Target, an SMI1/KNR4 family protein from Pseudomonas (possibly a single domain): MTYLDEELIEDFKKINTPIVILPKERHNSIVQKINDNIPFSGSQIAWSLLEKSTYLGATTSQPALKSLDKKIKLIAEGDVLLVGDSTDNAYSINVKDLFLALRIFSTIPQHTYITQEDQSWIACISFEGDIYFAIL

Starting design, an 88-residue minibinder: SSSSSSANAPKGLEAGERPDLEPGVTMKNLVNEMYPLYKKYGLRESALAFRRELERLVDAGASSEELLAFVERSRPDHAEEAAEVEAA

Here is the predicted structure of the unmutated complex.
Amino acid sequence: MTYLDEELIEDFKKINTPIVILPKERHNSIVQKINDNIPFSGSQIAWSLLEKSTYLGATTSQPALKSLDKKIKLIAEGDVLLVGDSTDNAYSINVKDLFLALRIFSTIPQHTYITQEDQSWIACISFEGDIYFAIL
Amino acid sequence: SSSSSSANAPKGLEAGERPDLEPGVTMKNLVNEMYPLYKKYGLRESALAFRRELERLVDAGASSEELLAFVERSRPDHAEEAAEVEAA
Repeated sequence: MTYLDEELIEDFKKINTPIVILPKERHNSIVQKINDNIPFSGSQIAWSLLEKSTYLGATTSQPALKSLDKKIKLIAEGDVLLVGDSTDNAYSINVKDLFLALRIFSTIPQHTYITQEDQSWIACISFEGDIYFAIL
Repeated sequence: SSSSSSANAPKGLEAGERPDLEPGVTMKNLVNEMYPLYKKYGLRESALAFRRELERLVDAGASSEELLAFVERSRPDHAEEAAEVEAA
């Protein structure tokens, strides 16, 4: 478990939000499927190659995180998966609590990816705070 | 011919785990080593700049030696640490 994982877990504890901490094997499986099926340019998704992608703004703008929350809630029910490039665990949270998770994950210096088990869509909060969303 | 580090670099979430790097020299490990130091001393912009340059070097195919040298250049030194502690 990395320092960033420990920090995330502590933050969720502080706000008493139920999350499911998934083991590193699940993290690696989710990551492998992302890497195999989504185009990248180096360490970043090549968003211009995704036909149904959109930029939602930066985390320094409060509406951008809320816009992402709304987009996901329109198409997702149940549990959402969060993974990152600098954390060991995968995280599962019910979509009703998604906004709180987005706020917490946006505070650490990694690219955070949000999706569901079937990977029918993907979002990213970049380490610099840029927010993207795409239907796959 | 000497080997080139730029060809066929891993991509995506595994870009920082290139097989040509020495064990433990990964973007994940280096971020997790350095971020606590930046956070402890309130150096948020330095943490972002560190991550930005680290990612650029990894994507450009930098060697283990180059990455470790960059980390050492970027480490908050004891003089900065001592000054901030006394100012608080």

The site had three parts. Binder helix 2 lay against target T2, Y3, L4, E7 and S86, while helix 3 crossed target S43, D85, P109, H111, F127 and E128. A binder loop set L13 among target V31, I34 and Y113. All structures and outcomes were computed rather than measured, so every statement about binding is a prediction. Each mutant was built on and compared with the best design so far, called the reference.

K28Y+L48M was predicted to impair binding severely. On helix 2, K28 had formed a salt bridge with target D88, whereas tyrosine offered an uncharged hydrogen bond. On helix 3, L48 had only grazed target F127, and methionine rested against both F127 and P109. The bulky ring may have fitted poorly among polar neighbors, but the two effects could not be separated.

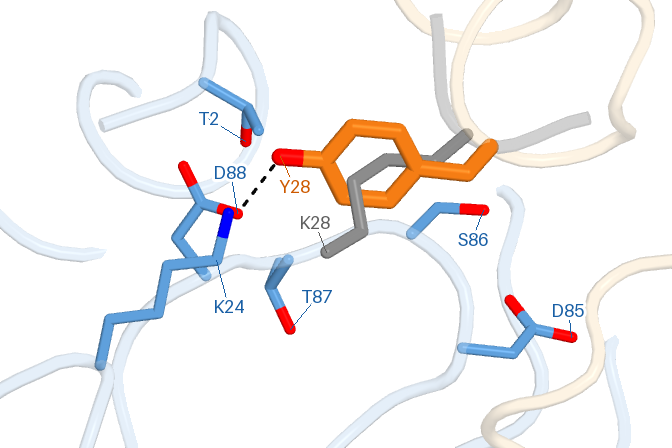
K28Y near target T2, S86 and D88, with the old side chain in gray, the new one in orange and target residues in blue. Each close-up shows one of several predicted models, with close polar atoms joined by dashes; only those that persist from model to model count as bonds in the text.

R44K was predicted to be neutral. The helix 3 arginine had just brushed target T107, and lysine kept the charge without any lasting contact, suggesting that little depended on this position.

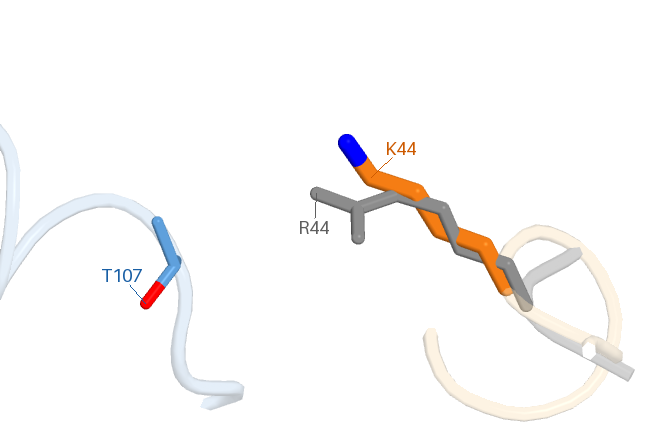
R44K beside target T107.

E55M ranked worse. The helix 3 glutamate had hydrogen-bonded to target Q44 and H111, while methionine retained only a glancing contact with S43. Binder R52 also lost its salt bridge to target E128, and D59 its hydrogen bond to the S43 backbone. The carboxylate's polar contacts apparently outweighed any repulsion from nearby target D85.

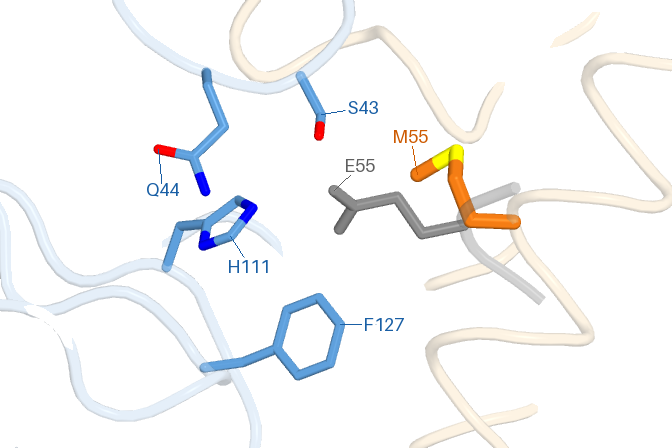
E55M with target S43, Q44, H111 and F127.

K28S+V31Y left the ranking essentially unchanged. Serine gave up the salt bridge to target D88. Binder V31, on helix 2, had hardly reached the target, but tyrosine lay against L4 and P109 and hydrogen-bonded to the P109 backbone. Either this gain offset the loss or the salt bridge mattered little, so its absence alone did not readily explain the K28Y+L48M result.

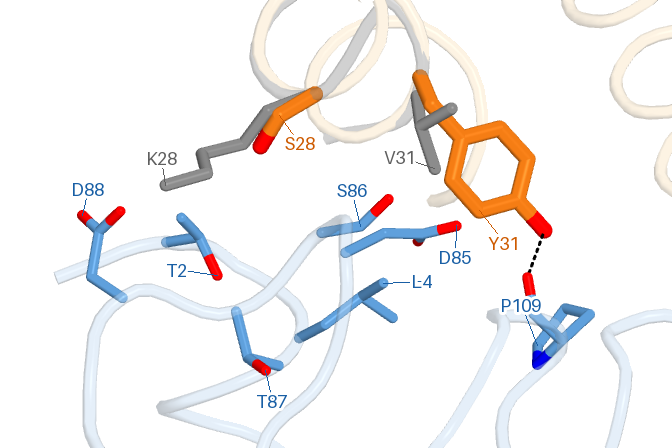
K28S+V31Y among target L4, S86, D88 and P109.

Y35F was predicted to be deleterious. Both rings packed from helix 2 against target Y3, L4 and P109. Removing the hydroxyl was the only chemical change, yet it had made no steady hydrogen bond to the target in the reference, so the contacts left the result unexplained.

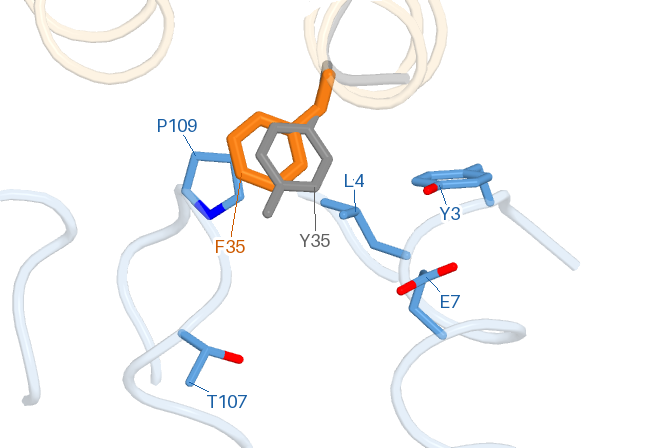
Y35F with target Y3, L4, E7, T107 and P109.

R52T+E55N, both on helix 3, ranked worse. Threonine lost the arginine's salt bridge to target E128 and most of its contact with F127. Asparagine, shorter than glutamate, lay against F127 and no longer bonded to Q44 or H111. This resembled the loss seen with E55M, although either replacement could have contributed.

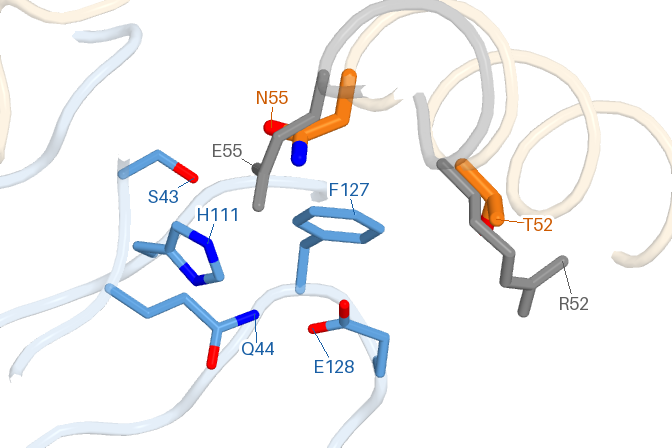
R52T+E55N near target Q44, H111, F127 and E128.

A47F was predicted to improve binding and became the reference. Alanine on helix 3 had made no steady contact, whereas phenylalanine reached target P109. Aromatic rings pack well against proline, which plausibly accounted for the gain. Binder R44 also acquired a hydrogen bond to the target T107 backbone, while E55 lost its bond to Q44.

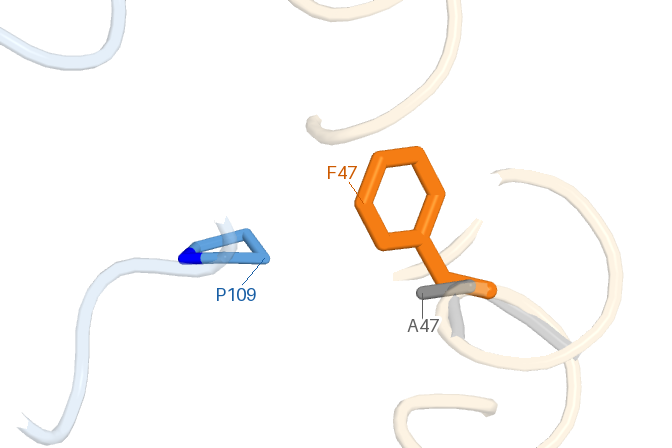
A47F beside target P109.

P76E+H78F ranked better and was carried forward with A47F. Both positions lay on helix 4 and made no lasting target contact before or after. The hydrogen bond from binder E55 to target Q44 returned. An indirect effect on the binder's fold was possible, but the contacts did not establish a cause or show which replacement mattered.

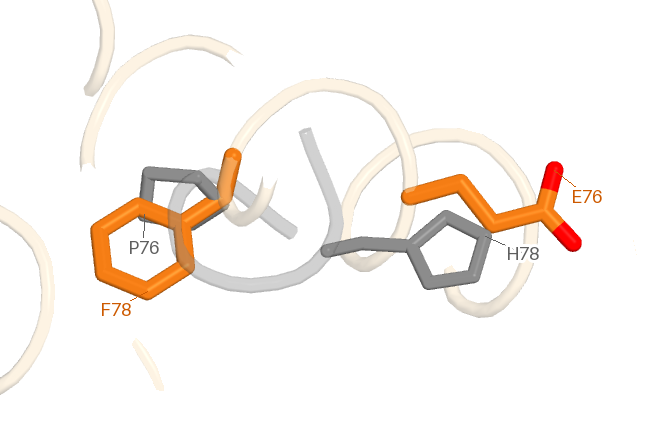
P76E+H78F, with the old binder laid onto the new pose and no target residue close enough to be drawn.

E22A+A60E had no appreciable effect on predicted binding. Position 22, in a loop, and position 60, on helix 3, stayed clear of the target with either residue. The pair preserved the net charge and was not retained.

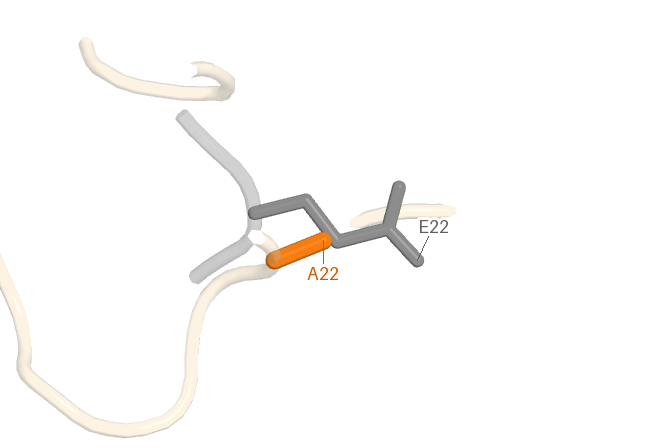
E22A, with no target residue close enough to be drawn.

R51Q+R52L was predicted to be neutral. The helix 3 arginines had formed salt bridges with target D85 and E128, respectively, and both were lost. Glutamine kept the hydrogen bond to the P109 backbone and packed against P109 and F127, while leucine lay against F127 and E128. Preserved or added packing may have made the charges dispensable.

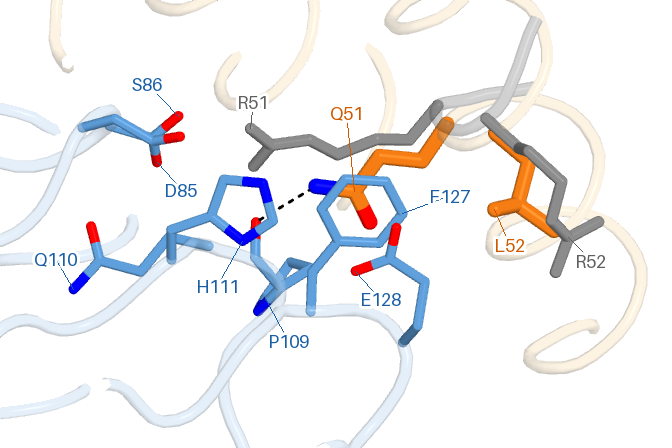
R51Q+R52L with target D85, P109, F127 and E128.

E14G ranked better and joined the reference. The loop glutamate had only skimmed target V31, Q32 and N35, and glycine made no steady contact. Its backbone freedom may have eased the loop around neighboring binder L13, but no new contact accounted for the gain.

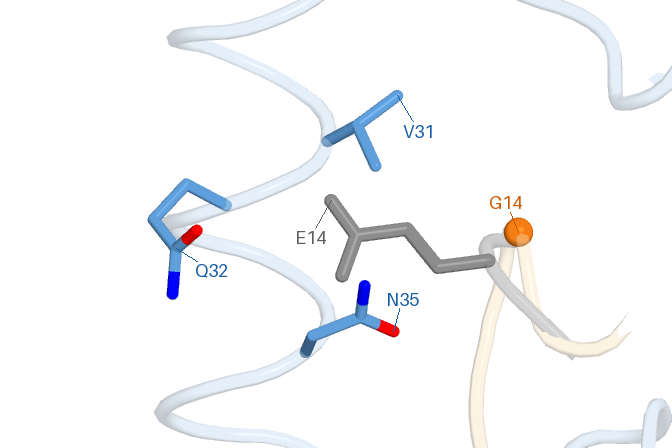
E14G near target V31, Q32 and N35.

R44A ranked about level with the reference. Alanine removed the hydrogen bond to the target T107 backbone that had appeared with A47F. Together with R44K, this suggested that the arginine contributed little.

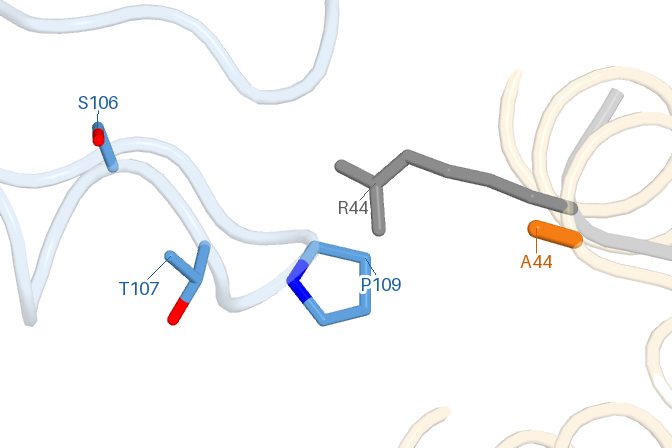
R44A with target S106, T107 and P109.

K39Y+R52I was predicted to impair binding. Tyrosine on helix 2 lost the lysine's salt bridge to target E7 and found no substitute. Isoleucine lost the bridge to E128 and scarcely reached F127. Like threonine, it branches close to the backbone and may have covered F127 less well than leucine had, although neither replacement was tested alone.

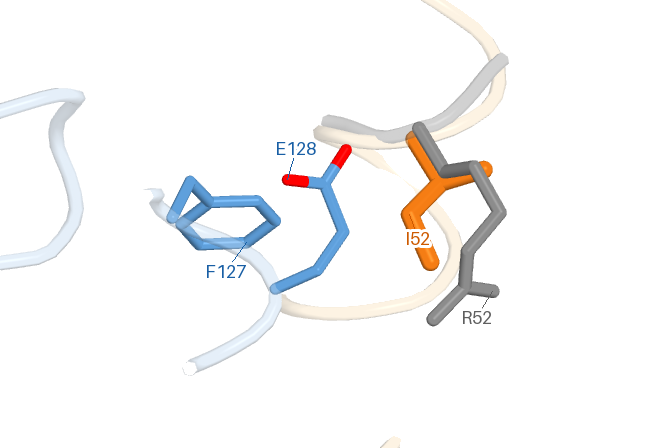
R52I beside target F127 and E128.

F47Y+D59E ranked worse. Tyrosine stayed against target P109 and added a hydrogen bond to its backbone. The longer glutamate, on helix 3, kept the aspartate's hydrogen bonds to target S43 but lost its packing against G42 and S43. A looser fit at that loop was one possible cause, though the added hydroxyl could not be excluded.

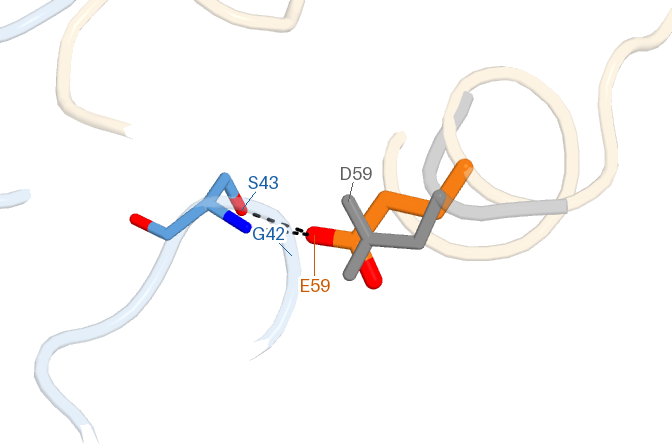
D59E with target G42 and S43.

N32M was predicted to be strongly deleterious. From helix 2, asparagine had hydrogen-bonded to target T2 and to the backbone of Y3, L4 and S86. Methionine packed against T2, Y3 and L4 but made none of those bonds. An amide can both donate and accept hydrogen bonds, and nonpolar bulk probably left the target's backbone groups without partners.

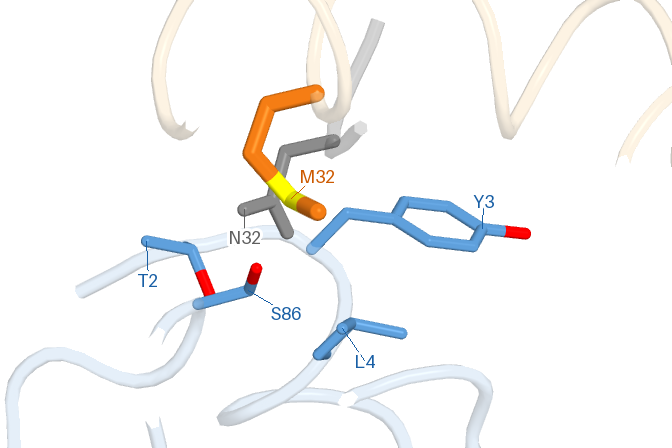
N32M among target T2, Y3, L4 and S86.

E55R ranked far worse. Arginine abandoned target S43, Q44 and H111 for a salt bridge with E128. The binder shifted on the target, and its K28 lost the bridge to D88. As with methionine and asparagine, the bonds to Q44 and H111 disappeared, suggesting that glutamate helped hold helix 3 in place.

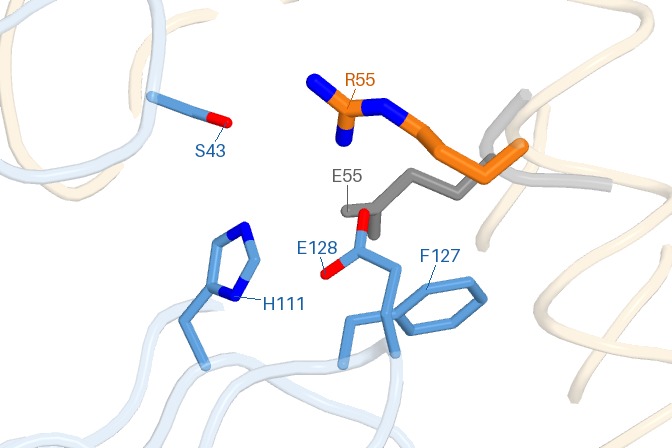
E55R with target S43, H111, F127 and E128, the old binder laid onto the new pose.

The best design carried E14G+A47F+P76E+H78F, ranked far better than the start and had a confidently predicted interface: SSSSSSANAPKGLGAGERPDLEPGVTMKNLVNEMYPLYKKYGLRESFLAFRRELERLVDAGASSEELLAFVERSREDFAEEAAEVEAA

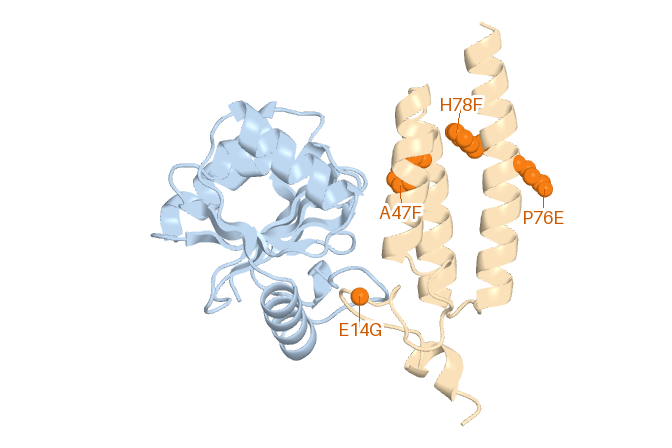
The final complex, with the target in pale blue, the binder in pale orange and side chains differing from the start as orange spheres.

Overall, the predictions favored a binder with well-matched polar anchors and aromatic packing around target P109. The clearest preferences were for an amide at binder position 32, facing the backbone of target Y3, L4 and S86, and glutamate at 55, facing Q44 and H111. Phenylalanine was favored over alanine at 47, and tyrosine over phenylalanine at 35. Glycine at 14 and the P76E+H78F pair were also preferred, without direct target contact. Binder L13 supplied hydrophobic packing but was never varied.

Evidence for keeping binder K39 near target E7, D59 at S43 and a side chain at 52 that reaches F127 came only from paired replacements. Position 44 was permissive, and the salt bridges from 28, 51 and 52 could be given up in mutants that supplied other packing. The predictions argued most strongly against methionine at 32, arginine at 55 and the K28Y+L48M combination, and more generally against trading the hydrogen bonds at 32 and 55 for bulk or a new charge pair.